Design review of a minibinder against a Rieske domain-containing protein

The target is a Rieske domain-containing protein from a Gammaproteobacteria bacterium.

Target sequence: MKRREIIAALGAFTIGIKPVRGAKPDRIKPQVGDVLVHAFGEKAGVVIQSDDIETDRVFAFPMSPEGVVRRGSLHNQVTLLRLDESLMSVKTKRHAAGPILAVSAACTHTGCEVSGWEPETNELVCPCHGSRFDVLDASRVLLGPAAKPLALLPIANIEGSFQVTGKFSRRVGPEPAF

Starting binder: QITEEKFEEGYEEFQEYVEYFYEQYEYYKNSDYSKEDKKFLIKNAYDNFEEIEKEFQKFERKYLKQLLQ

The two are predicted to dock like this:
Amino acid sequence: MKRREIIAALGAFTIGIKPVRGAKPDRIKPQVGDVLVHAFGEKAGVVIQSDDIETDRVFAFPMSPEGVVRRGSLHNQVTLLRLDESLMSVKTKRHAAGPILAVSAACTHTGCEVSGWEPETNELVCPCHGSRFDVLDASRVLLGPAAKPLALLPIANIEGSFQVTGKFSRRVGPEPAF
Amino acid sequence: QITEEKFEEGYEEFQEYVEYFYEQYEYYKNSDYSKEDKKFLIKNAYDNFEEIEKEFQKFERKYLKQLLQ
């Protein structure tokens, strides 16, 4: 019954909805030169500064130079974390702005928001099914059901803001077999 | 290229993604986010699922085309 209700609702979505899809500025992937802004709450859209990122994680979206926040896709959401640079793997360092790393917030298992952060062990934790990721080592999986690392967004610190310098290290979110 | 066994496995996997979308919907609905942020997060969860649905539809069309040839 529950699955049939979901299937019926999704069928109504797909049949009754014909959204225009394409390269809308807020829906396209992060671009080189985008600046990271706060994702939610009272500070949503405000440019993130280094001192905004301490022991707690900070959710962000990229914002274009024209001021368009790329929140049209959840795949553009990243988590900013402050780490000990000396403990980072080479791959992690290559994507980081000094001690600051941007990691996709989309779980590679089901696309849930990876909102759990354990700074003492440097682990991101997905609350949906308990997957754990080692952010010091390119956010590789420590504990499933996720089977793939979280994507890394390369950034640099430019005059106190964090700017995107390249593409995500891999596909964001789930990777179905089909 | 796509065997009947592979197609059935893909269909079962797709049905799991349908359930995962429902779980994400309930998670955000019951979360502490503001009403406006909940609406945004739920819409984005649907859009992410829709990308998966498009991938499955391509897979399904490829299999059906295979059977007709």

All structures here are computed, so every effect on binding is a prediction rather than a measurement.

Changing the binder by Glu23Leu + Tyr46Leu + Glu51Asp is predicted to strengthen binding greatly. Position 23, in the first helix, trades a hydrogen bond to target His129 for nonpolar packing against target Cys128. Positions 46 and 51, in the second helix, give up only glancing contacts. The binder shifts, and its Glu16 and Glu19 gain hydrogen bonds to target His109 and His129. This seating may explain the gain, though no single change can be credited. The candidate becomes the working design.

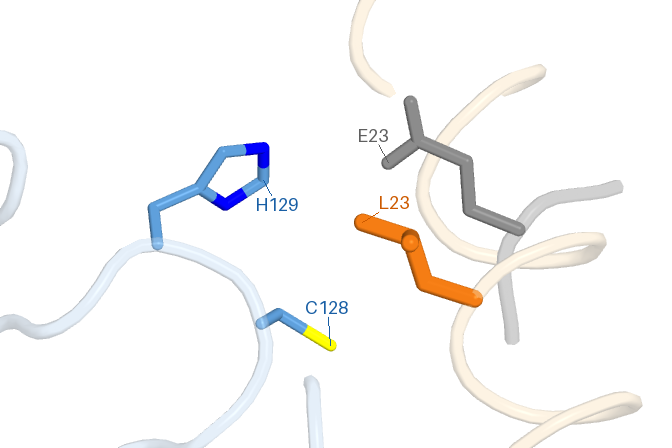
Glu23Leu, with the old side chain gray, the new one orange, and target Cys128 and His129 blue. Throughout, dashed lines are the polar contacts of just the one model drawn; the text goes by what most predictions agree on, which may be fewer bonds.

With Tyr17Phe + Tyr28Phe + Leu41Arg, predicted affinity is far lower than the working design's. Both rings keep their packing, and Arg41 forms a salt bridge with target Glu113. However, the binder moves, its loop residue Tyr33 loses target Glu113 and Phe40, and its Glu19 loses target His129. Arginine may be competing with Tyr33 for Glu113.

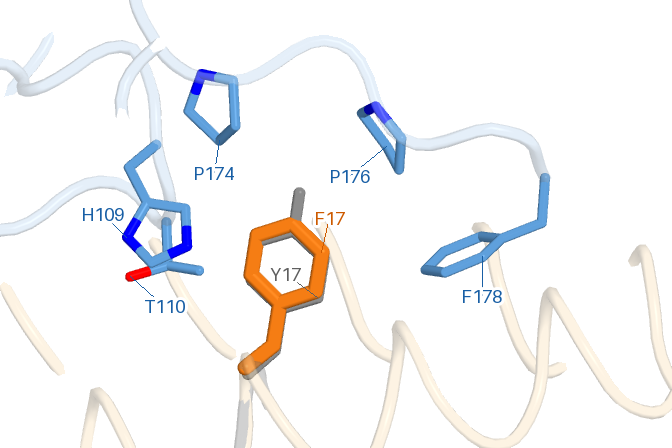
Tyr17Phe, overlaid in the new pose near target Thr110, Pro174, Pro176 and Phe178.

Gln15Leu + Glu50Leu + Glu55Lys is favored by the calculation. Positions 15 and 50 have no lasting target contact before or after. Lys55 lies against target Phe178 as the glutamate did, but brings a like charge near target Arg171. The contacts do not explain the gain. All three changes enter the working design.

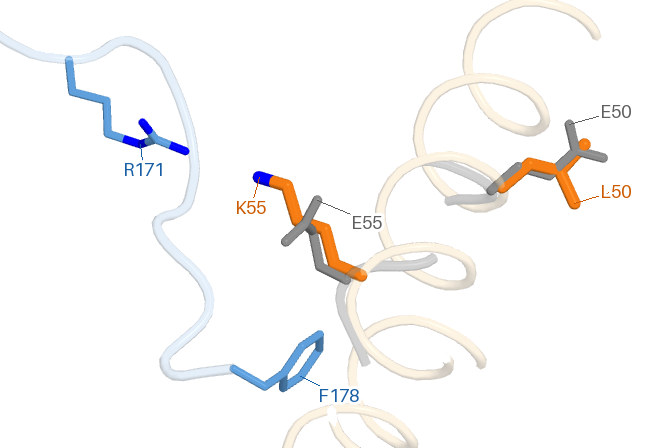
Glu55Lys and Glu50Leu, with target Arg171 and Phe178.

Glu16Asp + Tyr33Ile + Phe40Tyr is predicted to impair binding severely, and the binder cannot be placed reliably. In the working design, binder Phe40 sits among target Phe40, Phe61, Arg71 and Leu74, where an added hydroxyl may fit poorly. Isoleucine also cannot supply Tyr33's hydrogen bond, and the shorter Asp16 may not reach target His109.

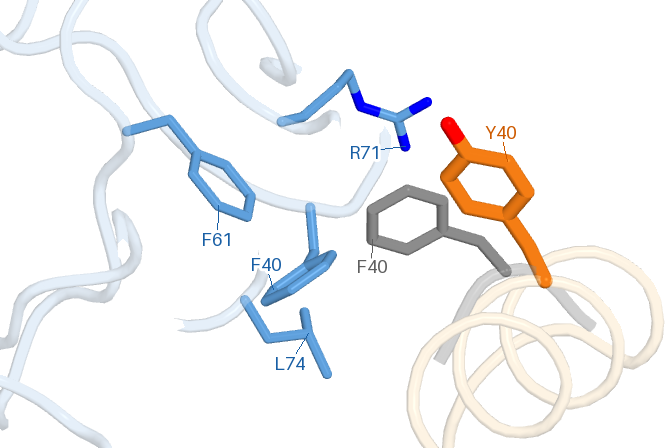
Phe40Tyr, overlaid on the earlier pose among target Phe40, Phe61, Arg71 and Leu74.

For Leu23Ile + Asp37Glu + Leu41Arg, predicted binding is sharply reduced. Ile23 still meets target Cys128, and Arg41 again pairs with target Glu113. The binder shifts, however, losing hydrogen bonds from position 37 to the target Gly41 backbone and from Glu16 and Glu19 to the target histidines. The salt bridge apparently cannot compensate.

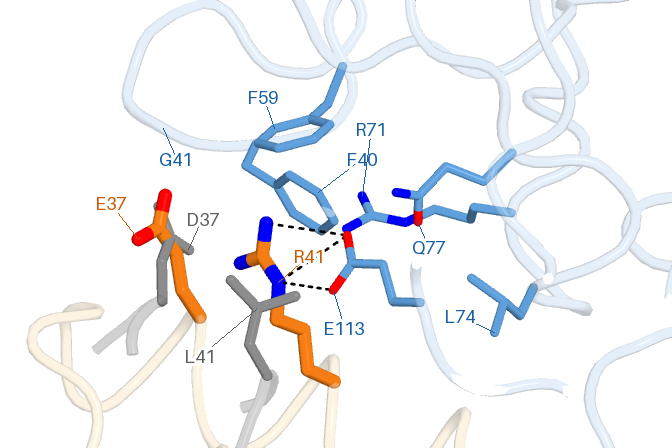
Leu41Arg and Asp37Glu near target Phe40, Gly41 and Glu113.

Glu16Pro + Tyr17Arg + Asp37Glu is strongly disfavored by the calculation. Arg17 hydrogen-bonds to the target Glu175 backbone but abandons the ring's packing against target Pro174, Pro176 and Phe178. Pro16 loses the bond to target His109 and may distort the first helix. Glu37 retains the aspartate's contacts.

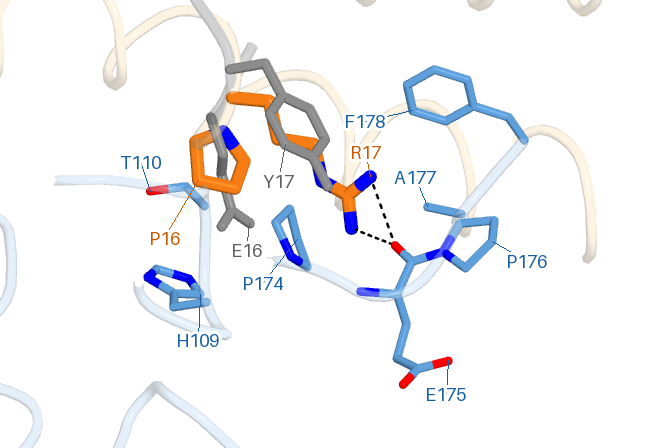
Tyr17Arg and Glu16Pro near target His109, Thr110, Glu175 and Pro176.

Tyr20Thr + Gln24Tyr + Phe40Trp is predicted to weaken binding. The small Thr20 hydrogen-bonds to target Thr110 but no longer covers target Gly111 and Cys112, while Tyr24 loses glutamine's bond to the target Glu113 backbone. Trp40 keeps its packing partners and adds a bond to the target Arg71 backbone, so the first-helix losses seem the likelier cause.

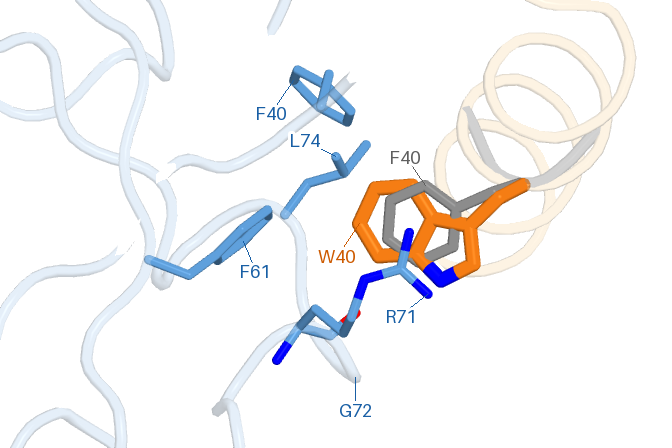
Phe40Trp, overlaid in the new pose among target Phe40, Phe61, Arg71 and Leu74.

After Tyr17His + Tyr20Asn + Tyr33Gly, predicted affinity is much lower. His17 falls short of target Pro176 and Phe178, Asn20 bonds to target Thr110 but leaves Gly111 and Cys112, and Gly33 has no side chain to engage target Phe40 or Glu113. New polar contacts seem a poor substitute for three broad rings.

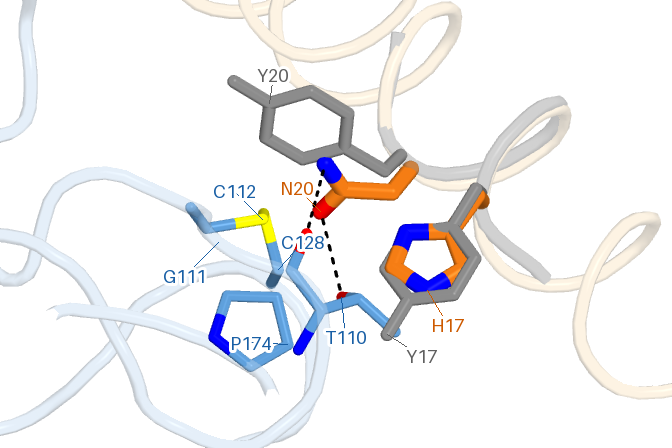
Tyr17His and Tyr20Asn, overlaid in the new pose near target Thr110, Gly111, Cys112 and Pro174.

Tyr17Phe + Glu36Lys + Leu41Lys greatly reduces predicted binding. Phe17 preserves the tyrosine's contacts, position 36 stays off the interface, and Lys41 pairs with target Glu113. Meanwhile, binder Glu19, Tyr20 and Leu23 lose target His129, Gly111 and Cys128, respectively. A positive charge at 41 again accompanies losses elsewhere, although removing the Tyr17 hydroxyl could also matter.

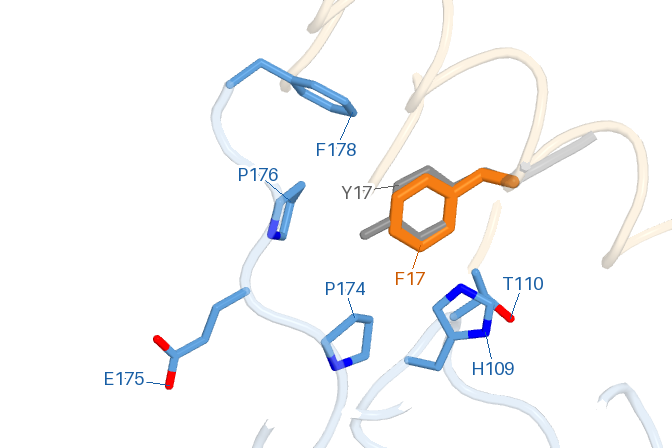
Tyr17Phe beside target Thr110, Pro174, Pro176 and Phe178.

Gln24Asn + Lys54His + Phe56Asn is heavily disfavored by the calculation. One carbon shorter than glutamine, Asn24 touches target Cys112 but misses the Glu113 backbone. Asn56 offers target Phe178 a small polar group in place of a ring, and binder Glu19 loses its hydrogen bond. These costs appear to outweigh removing Lys54's like charge near target Arg21.

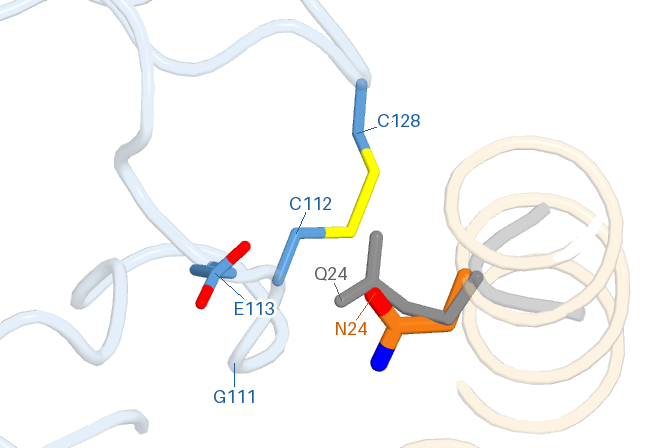
Gln24Asn, overlaid in the new pose beside target Cys112 and Glu113.

With Glu13Asp + Asp37Glu + Lys54Gln, predicted binding drops steeply. Asp13 keeps the bond to the target Ala177 backbone, but its packing moves from target Pro176 to Ala177. Glu37 keeps the same partners, and Gln54 only grazes target Lys18. Such small differences do not account for so large a loss.

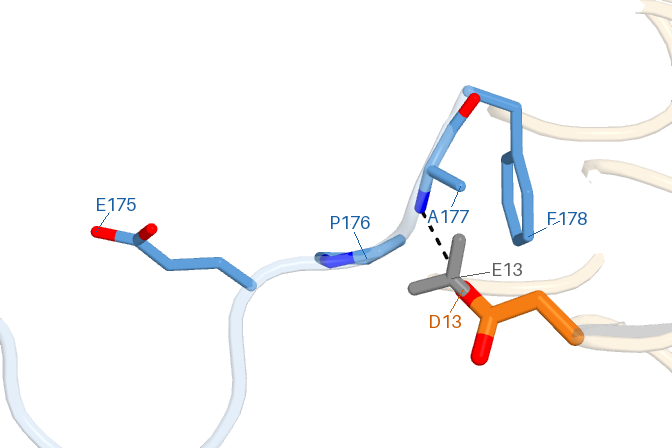
Glu13Asp, overlaid in the new pose near target Pro176, Ala177 and Phe178.

Tyr17His + Tyr22Leu + Gln24Ala is predicted to weaken binding substantially. Histidine again misses target Pro176 and Phe178, and alanine gives up target Cys112 and Glu113. Position 22 makes no lasting contact either way. Binder Glu19 and Leu23 also lose their partners, suggesting a looser hold along the first helix.

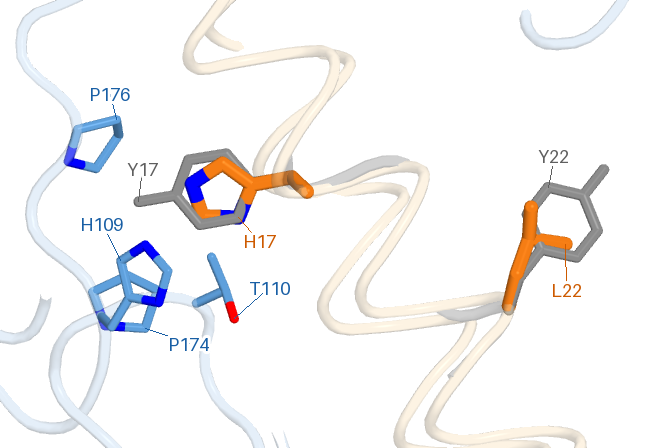
Tyr17His and Tyr22Leu, overlaid in the new pose with target Thr110, Pro174 and Pro176.

For Glu19Gln + Gln24Ser + Lys55Tyr, predicted affinity is far lower. Neutral Gln19 loses target His129, and short Ser24 loses the target Glu113 backbone bond as the binder shifts. Tyr55 stays against target Phe178 and removes the like charge near target Arg171, apparently too little to offset the missing bonds.

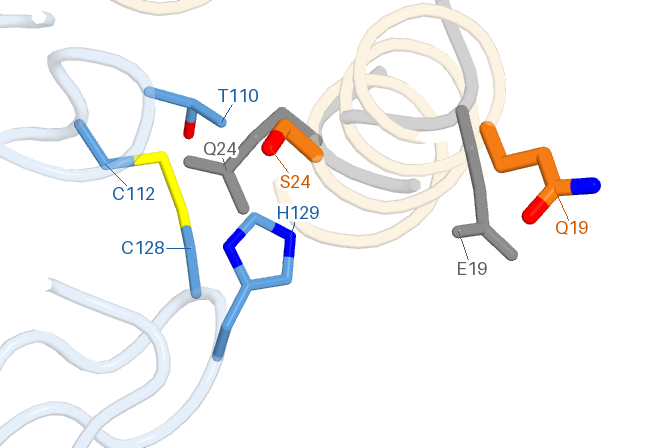
Gln24Ser and Glu19Gln, overlaid in the new pose near target Cys112, Cys128 and His129.

Phe40Glu + Leu41Phe + Ile52Met is predicted to impair binding greatly, and no dependable model of the complex emerges. Glutamate would put a charge into the largely nonpolar patch around target Phe40, Phe61 and Leu74. That is a plausible cause, but its effect cannot be separated from the other two changes.

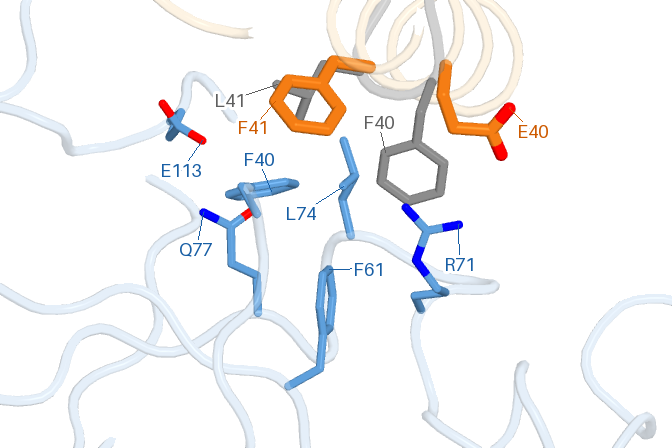
Phe40Glu and Leu41Phe, overlaid on the earlier pose near target Phe40, Phe61, Arg71 and Leu74.

Tyr20His + Ile52Met + Phe59Met leaves predicted binding much reduced. His20 keeps the tyrosine's packing partners and adds hydrogen bonds to target Thr110. Met52 loses target Phe178, while Met59 meets it with a flexible chain instead of a ring. Poorer enclosure of Phe178 may be responsible, though the smaller ring at 20 could contribute.

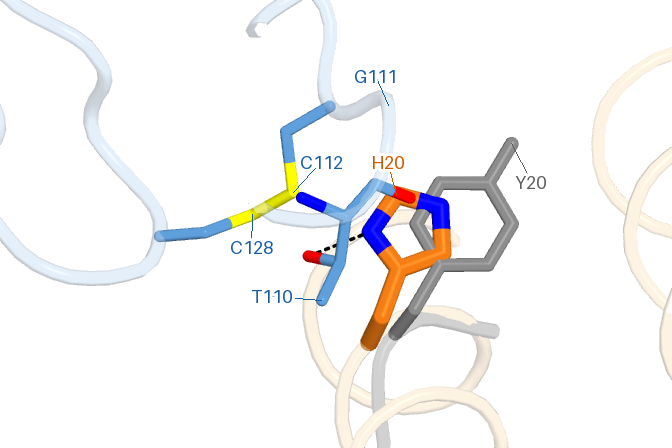
Tyr20His, overlaid in the new pose beside target Thr110, Gly111 and Cys112.

The best design overall carries Gln15Leu + Glu23Leu + Tyr46Leu + Glu50Leu + Glu51Asp + Glu55Lys, and its predicted affinity is far higher than the starting binder's.

Final binder: QITEEKFEEGYEEFLEYVEYFYLQYEYYKNSDYSKEDKKFLIKNALDNFLDIEKKFQKFERKYLKQLLQ

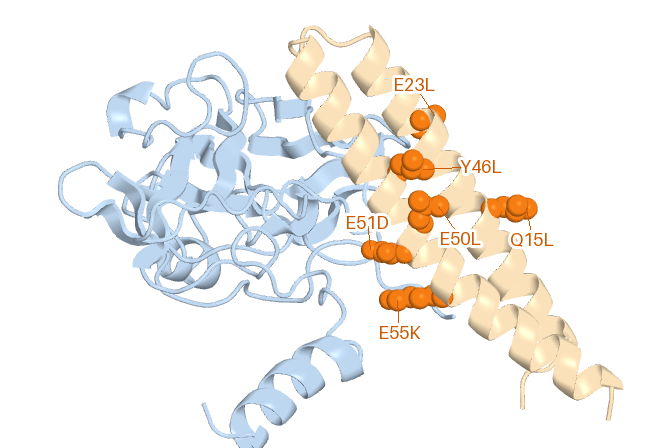
The final complex, with the target pale blue, the binder pale orange, and side chains that differ from the start as orange spheres.

The predictions favor a binder that covers two nonpolar patches. Around target Pro176 and Phe178, they favor aromatic and branched side chains: binder Phe14, Tyr17, Ile52, Phe56 and Phe59. Around target Phe40, Phe61 and Leu74, they favor a nonpolar ring at binder position 40, supported by Tyr33 and Leu41. Elsewhere, binder Tyr20 spreads a broad ring over target Thr110 to Cys112, and Leu23 gives target Cys128 a nonpolar partner.

The favored polar side chains have enough reach to hydrogen-bond: binder Glu16 and Glu19 to target His109 and His129, and binder Gln24 and Tyr33 to target Glu113. The calculations argue against shrinking positions 17, 20 or 24, charging position 40, placing a positive residue at 41, lengthening Asp37, or thinning the packing around target Phe178. Because every candidate combines changes, each of these preferences is an inference, and an added salt bridge or hydrogen bond should be weighed against the contacts lost alongside it.